The target is the SnoaL-like domain from Bordetella trematum.

Target sequence: MRKMLRLTTIALPLALLAAQGHAAALDQAQARLKAIAANDLPAVMAEYGAQPRFEWVGGPLDGSYADAQAINAVWQRFFAAQGPLKVTVGTIDEAANPKGATVSADLLLEGKSALTLRYVLTYRDGKLVNEVWQVAPRAGLTAPR

Starting binder sequence: ESPPEKVRKFFDSQLEKFRESLRQGKEEEARNLFENFIKWYKKKYGEEVDKVLEEVKEEFEKLVEEVRKELS

Predicted complex (target, then binder):
């Protein structure tokens, strides 16, 4: 912390590298939210690794999905139910190391209905390998009327 | 970017994932997912993507045959 405040001019290359690494997973997550908002199923599926895992907690789609075919079907059902979405991001942050990154986001989604959730995304080698979709009544945002 | 170009880019990006799935003996799963993407693009864009969809179908079948030979 003091190095960032006192050595920012000297440590700029290192801080810039760390910020770029951090921003890469955040950029991926935000691009994914845009794809979800647009109901762009191929874009959503394109990020998955070979053996993705998806935990959807709550509502009609509640379940554990462990292969691309099952995950594709879940997204198809969600998109059919909601249509295009407005996405409002509350808190979003990342934890990362050389082996991978995990992004956690509090979201308000507004399609045919409003949904608040915590969305957690784990990336390895730029691929999405695990995600959690936790439906929550107050994820820090409230649907506008 | 035109709808045929979007389709081509997507399937090109999936080729190695399909190959890996086929090499693991998951031919039925790979085929089902491939067909789901075909249906999605046809529904989304209609006749304008028919030619590129037929091209990628042919490429998928070639990929299946290539992997079958590798495993035999």
């Amino acid at each position: 912390m003091r190095k960032m405040l006192r050595l920012t001019t000297i440590a700029l290359p290192l801080a810039l590298l760390a910020a770029q690494g951090h921003a890469a997973a955040l950029d991926q997550a935000q691009a994914r939210l845009k794809a979800i908002a647009a109901n762009d199923l191929p874009a959503v599926m394109a990020e998955y690794g070979a053996q993705p895992r998806f935990e959807w907690v709550g509502g009609p789609l509640d379940g554990s999905y462990a292969d691309a075919q099952a995950i594709n079907a879940v997204w198809q059902r969600f998109f059919a139910a909601q249509g295009p979405l407005k996405v409002t991001v509350g808190t979003i942050d990342e934890a990362a190391n050389p082996k991978g990154a995990t992004v956690s986001a509090d979201l308000l989604l507004e399609g045919k209905s409003a949904l608040t959730l915590r969305y957690v995304l784990t990336y390895r080698d730029g691929k999405l390998v695990n995600e959690v979709w936790q439906v929550a009544p107050r994820a820090g945002l409230t649907a506008p009327r | 970017e035109s709808p045929p170009e979007k389709v081509r880019k997507f399937f090109d990006s999936q080729l190695e994932k399909f190959r890996e799935s086929l090499r693991q003996g998951k031919e039925e799963e790979a085929r089902n997912l491939f067909e789901n993407f075909i249906k999605w693009y046809k529904k989304k864009y209609g006749e304008e993507v028919d030619k590129v969809l037929e091209e990628v179908k042919e490429e998928f079948e070639k990929l299946v045959e290539e992997v079958r030979k590798e495993l035999s």

Nothing here was measured at the bench: every structure and outcome was computed.

The first round made K17F in helix 1 of the binder. The starting design, which served as the template, had no reliably placed pose, so Lys17 had no known partners. The mutation was predicted to be deleterious, and the variant could not be placed with confidence either.

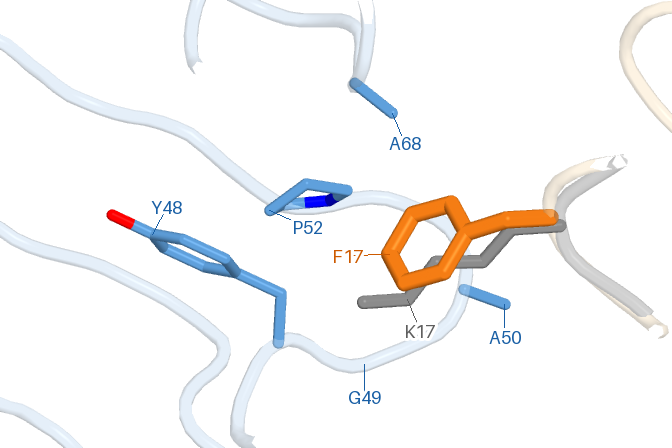
K17F near target Tyr48, Gly49 and Ala68, with the old binder overlaid on the new pose, the old side chain gray, the new one orange and target residues blue. Dashes in these pictures mark polar contacts in a single prediction; a bond that most other predictions lack is treated as absent in the text.

Round 2 combined F10H in helix 1 with N32K in helix 2, again at positions without established contacts. The calculation disfavored the pair. Docking remained uncertain, and neither mutation could be blamed separately.

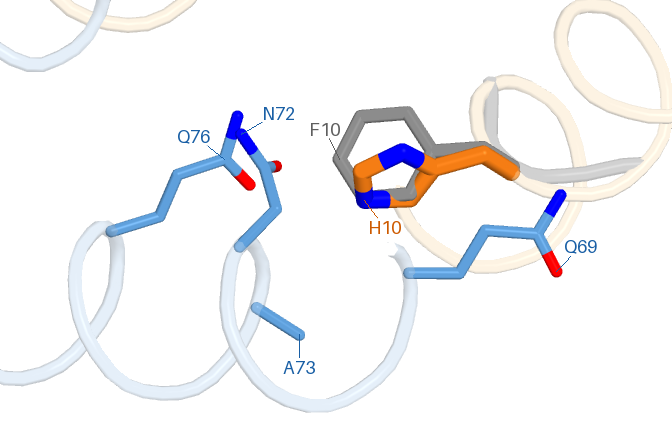
F10H with target Gln69, Asn72 and Gln76, the old binder overlaid on the new pose.

Y41L replaced a helix 2 aromatic, its partners still unknown, with a smaller aliphatic side chain. The result was a predicted loss, with no dependable interface to explain it.

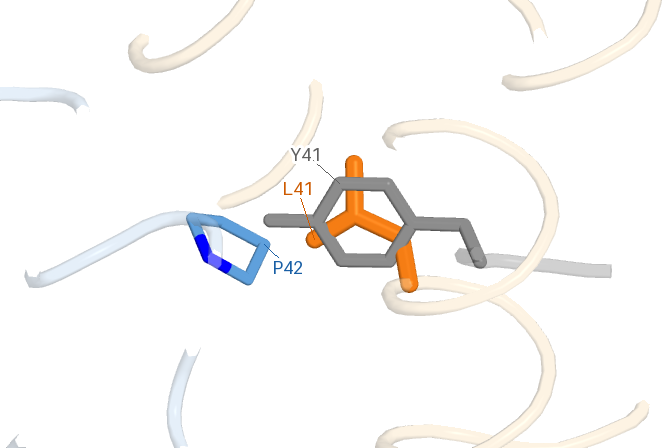
Y41L beside target Pro42.

In round 4, E29Y exchanged a charge for a ring at another helix 2 position with no assigned contacts. This variant was expected to be a weaker binder, and it too lacked a settled pose.

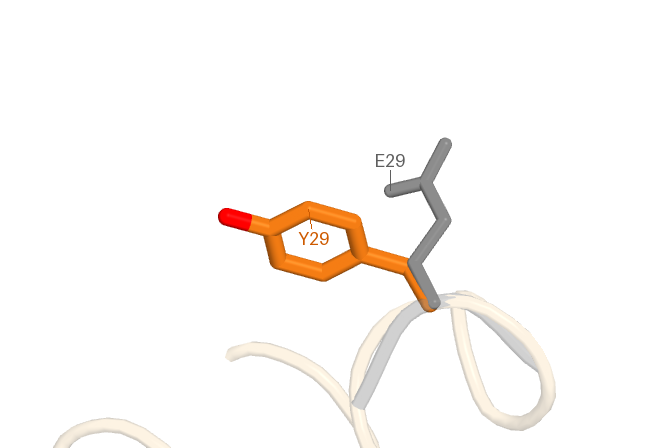
E29Y, with the old binder overlaid on the new pose and no target residue near enough to draw.

Next came W40Y, which shrank a helix 2 tryptophan whose neighbors on the target were undefined. The modelled interaction got weaker. With both poses uncertain, no structural reason could be given.

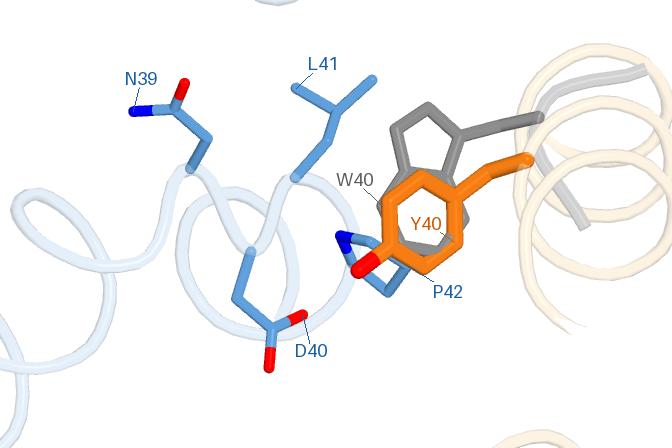
W40Y with target Asn39, Asp40, Leu41 and Pro42.

Round 6 paired E29T with F37Y, both in helix 2 of the still unplaced starting design. They were predicted to be beneficial, and the variant became the template. A defined pose emerged, with binder Thr29 against target Gln69 and binder Tyr37 against target Met45. A short polar residue may suit the glutamine, and aromatic rings pack well on methionine, but the credit could not be divided.

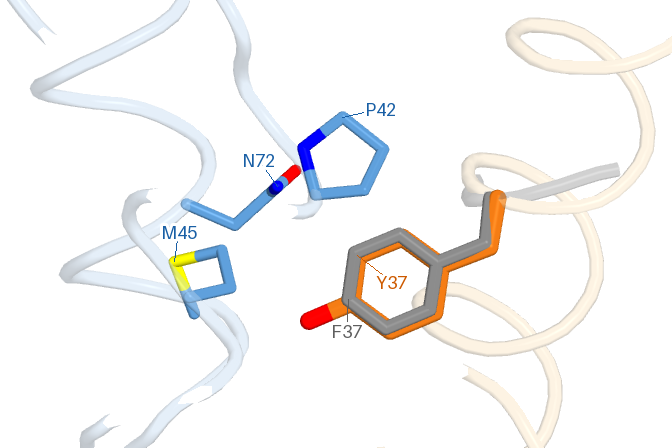
F37Y with target Pro42, Met45 and Asn72.

T29Y then enlarged the threonine resting on target Gln69. The variant was expected to be a much weaker binder. Its pose was no longer reliable, which suggested that this site had little room for a bulky ring.

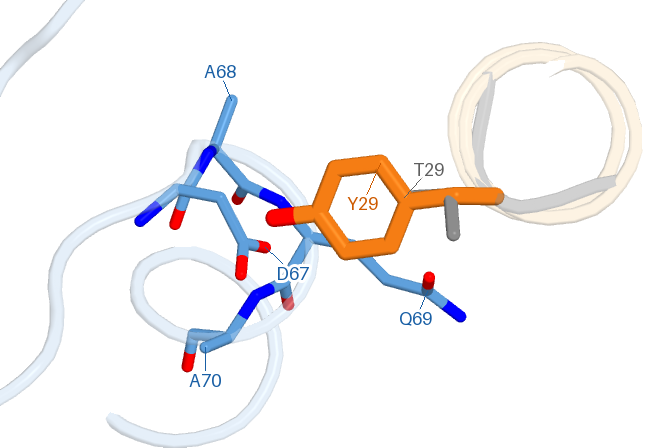
T29Y near target Asp67, Ala68, Gln69 and Ala70, the variant overlaid on the template's pose.

Round 8 made F10M and L33F. Binder Phe10 had packed against target Pro42 and Ala46, and binder Leu33 against Ala68 and Asn72. The calculation strongly disfavored the pair, and the binder lost its defined placement. Methionine may have been a poor substitute for a flat ring, or phenylalanine too large for the leucine's space.

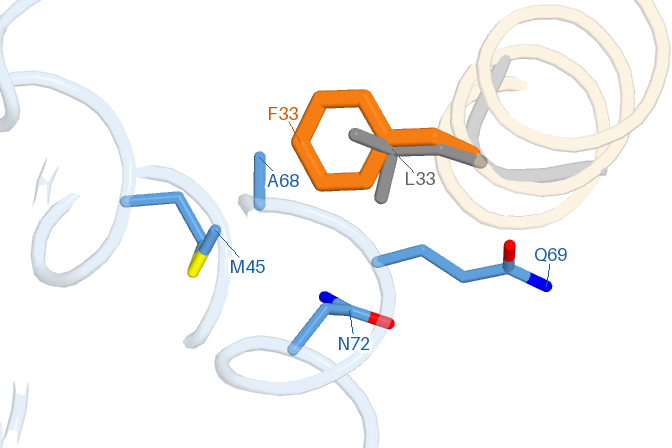
L33F near target Met45, Ala68, Gln69 and Asn72, the variant overlaid on the template's pose.

F11L and N36S were tested together in round 9. Binder Phe11 had no consistent contact with the target, while Asn36 only grazed target Asn72 and Gln76. The outcome was a large predicted gain, and both mutations entered the template. Ser36 hydrogen-bonded to those two amides, binder Phe10 added packing on target Met45, and Leu11 stayed out of the interface. The compact serine may have let the helices sit closer, although Leu11 could also have helped through the binder's own packing.

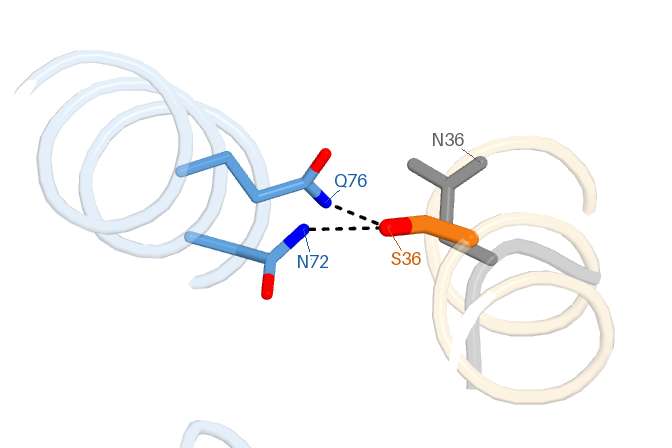
N36S with target Asn72 and Gln76.

Round 10 introduced T29L, at the contact with target Gln69, and W40F, where the tryptophan lay against target Leu41 and Pro42. The modelled interaction got much weaker, and no trustworthy pose remained. Leucine may have fitted poorly beside the glutamine, or phenylalanine may have covered too little of the hydrophobic patch.

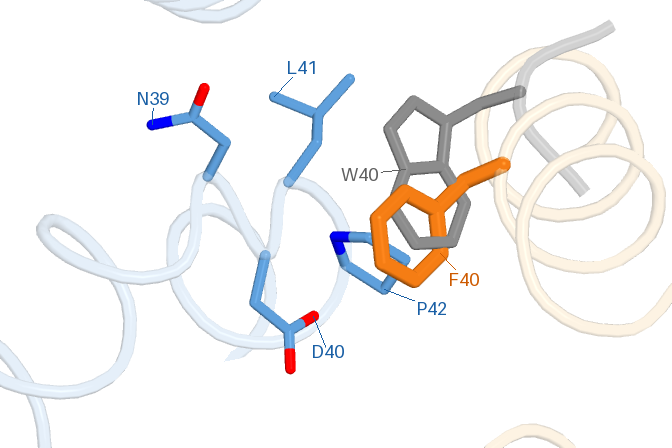
W40F with target Asn39, Asp40, Leu41 and Pro42.

In round 11, E20L altered a helix 1 glutamate that brushed target Ala50 and Gln51, and T29D altered the neighbor of target Gln69. The combination was predicted to be about neutral, so the template was kept. Leu20 just reached Ala50, and Asp29 still packed on Gln69. Elsewhere, binder Trp40 gained contact with target Asp40, while binder Ser36 lost its hydrogen bond to Gln76. Position 29 seemed to tolerate another short polar residue, though offsetting effects could not be excluded.

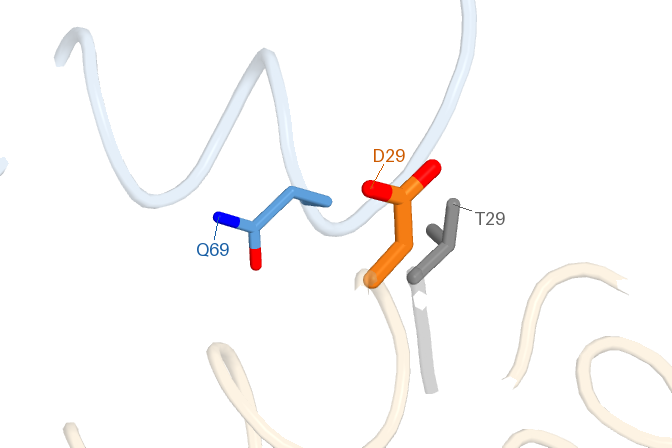
T29D beside target Gln69.

Round 12 made K17R, where the lysine had donated a hydrogen bond to the backbone of target Tyr48. The calculation favored it, and it was carried forward. Arg17 bonded to the backbone of both Tyr48 and Gly49 and packed on target Ala68. Binder Trp40 also gained a hydrogen bond to the backbone of target Asn39 and packing on Asp40, while Ser36 gave up its bond to Gln76. Arginine's guanidinium group carries several donors, which probably let it hold two carbonyls of the target loop at once.

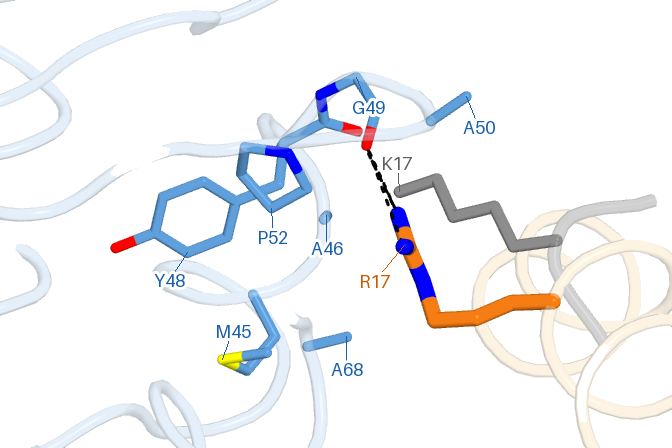
K17R with target Tyr48, Gly49, Ala50 and Ala68.

R17F and W40Y followed. They replaced the arginine that held the target's Tyr48 and Gly49, and the tryptophan that spanned target Asn39 through Pro42. A large predicted loss resulted, and the pose became uncertain. Two sites with backbone hydrogen bonds had changed at once, so either could have been responsible.

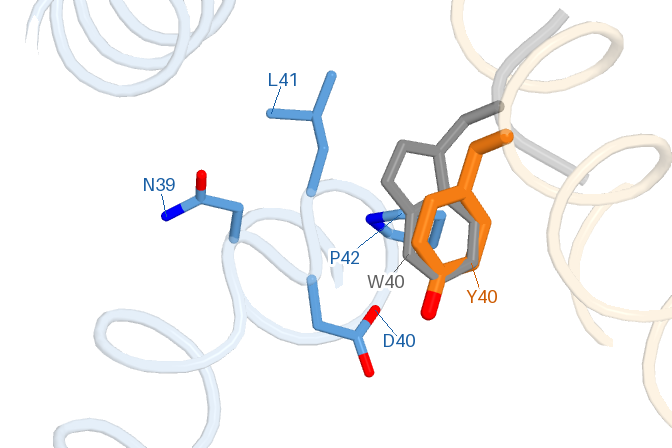
W40Y with target Asn39, Asp40, Leu41 and Pro42.

Round 14 tried S36R on the serine that hydrogen-bonded to target Asn72. It was predicted to be strongly deleterious. The binder could no longer be docked with confidence, plausibly because so long a side chain did not fit where binder and target helices came close.

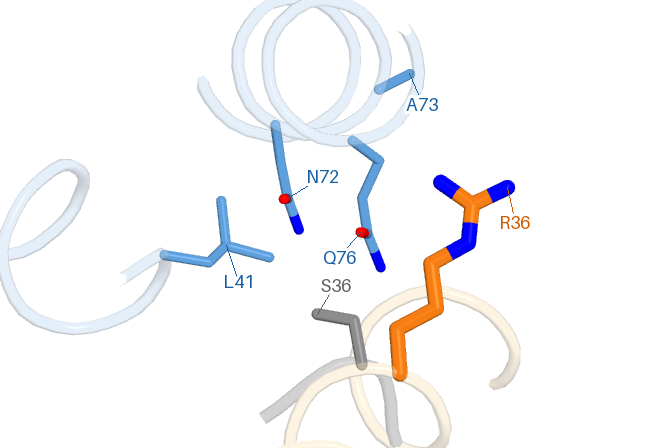
S36R with target Leu41, Asn72, Ala73 and Gln76.

In round 15, R17F was made alone, removing the arginine that bonded to target Tyr48 and Gly49 and leaned on Ala68. The modelled interaction became far weaker. Phe17 still packed on Ala68, but its ring could donate no hydrogen bonds to the loop. Those bonds therefore appeared to matter more than the packing.

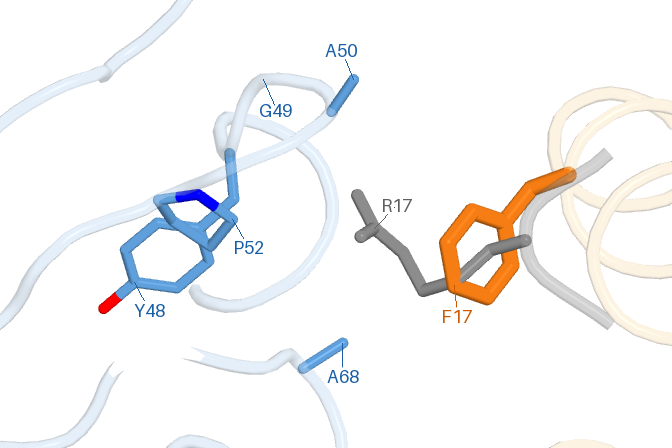
R17F with target Tyr48, Gly49, Ala50 and Ala68.

Round 16 combined F10Y, at the contact with target Pro42 and Ala46, with R17M, at the contact with Tyr48, Gly49 and Ala68. The variant was expected to be a much weaker binder and had no dependable pose. Methionine lacks arginine's donors, which might have been enough to explain this, so the effect of the added hydroxyl at position 10 remained unknown.

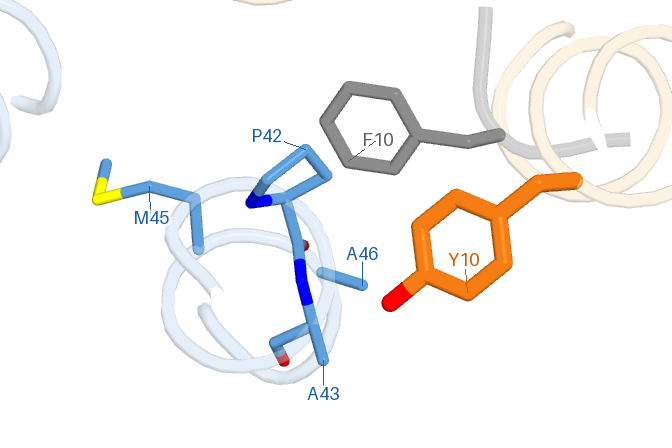
F10Y with target Pro42, Ala43, Met45 and Ala46.

R17Q offered the backbone of target Tyr48 and Gly49 a neutral amide in place of the arginine bonded there. The calculation disfavored it by a wide margin. Gln17 made only glancing contact with those residues. Glutamine can donate hydrogen bonds, but it probably lacked the reach, and perhaps the charge, that lysine and arginine supplied.

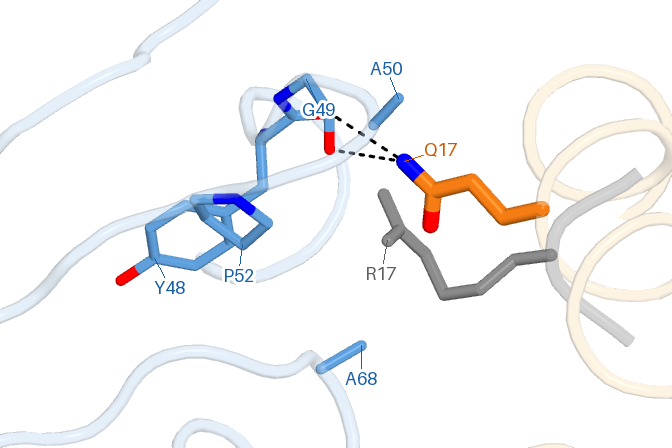
R17Q with target Tyr48, Gly49, Ala50 and Ala68.

Round 18 made S36G and Y37S, trimming the hydrogen-bond partner of target Asn72 and the ring on target Met45. This brought a large predicted loss and left the pose undefined. The pair removed a polar group and a broad packing surface, and glycine may also have loosened the helix, but these effects were not separated.

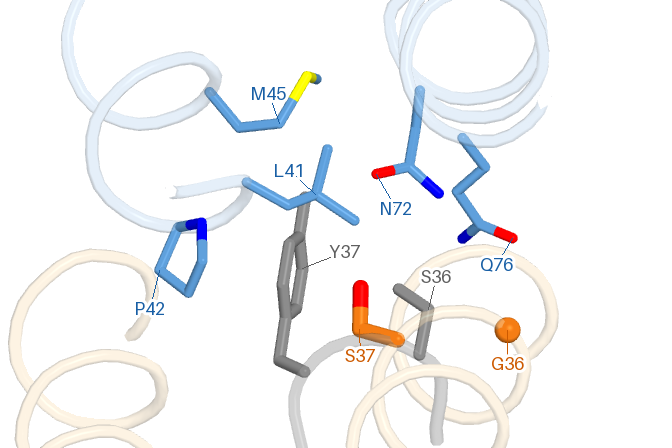
S36G and Y37S with target Leu41, Pro42, Met45, Asn72 and Gln76.

The best design overall was the template from round 12, carrying F11L, K17R, E29T, N36S and F37Y. It had a confidently modelled interface and was expected to be a far stronger binder than the starting design.

Final binder sequence: ESPPEKVRKFLDSQLERFRESLRQGKEETARNLFESYIKWYKKKYGEEVDKVLEEVKEEFEKLVEEVRKELS

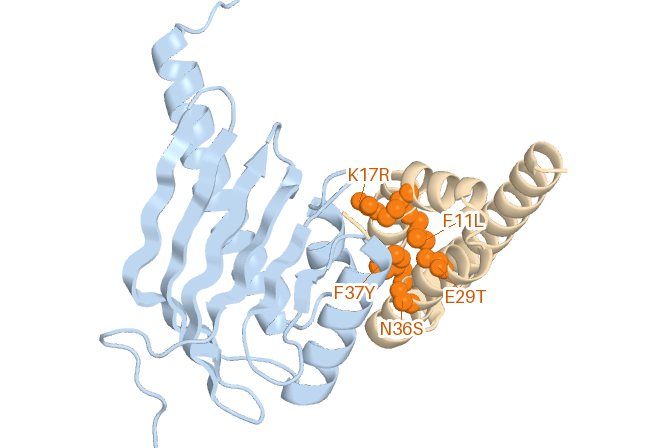
The whole final complex, with the target pale blue, the binder pale orange and the side chains that differ from the start as orange spheres.

For this target, the predictions favored a long, positively charged donor at binder position 17, with arginine preferred over lysine for engaging the backbone of target Tyr48 and Gly49. They also favored aromatic cover for the target's hydrophobic patch: binder Phe10 on Pro42 and Ala46, Tyr37 on Met45, Tyr41 on Pro42, and Trp40 across Asp40, Leu41 and Pro42 with a hydrogen bond to the Asn39 backbone. Along the target helix bearing Ala68, Gln69 and Asn72, they favored more compact side chains: a short polar residue at binder position 29, leucine at 33 and serine at 36.

The clearest things to avoid, by the same predictions, were phenylalanine or glutamine at position 17, tyrosine at 29 and arginine at 36. Replacing Phe10, Leu33, Tyr37, Trp40 or Tyr41 also accompanied predicted losses, though that evidence was less direct because it came from paired mutations or from designs without a reliable pose.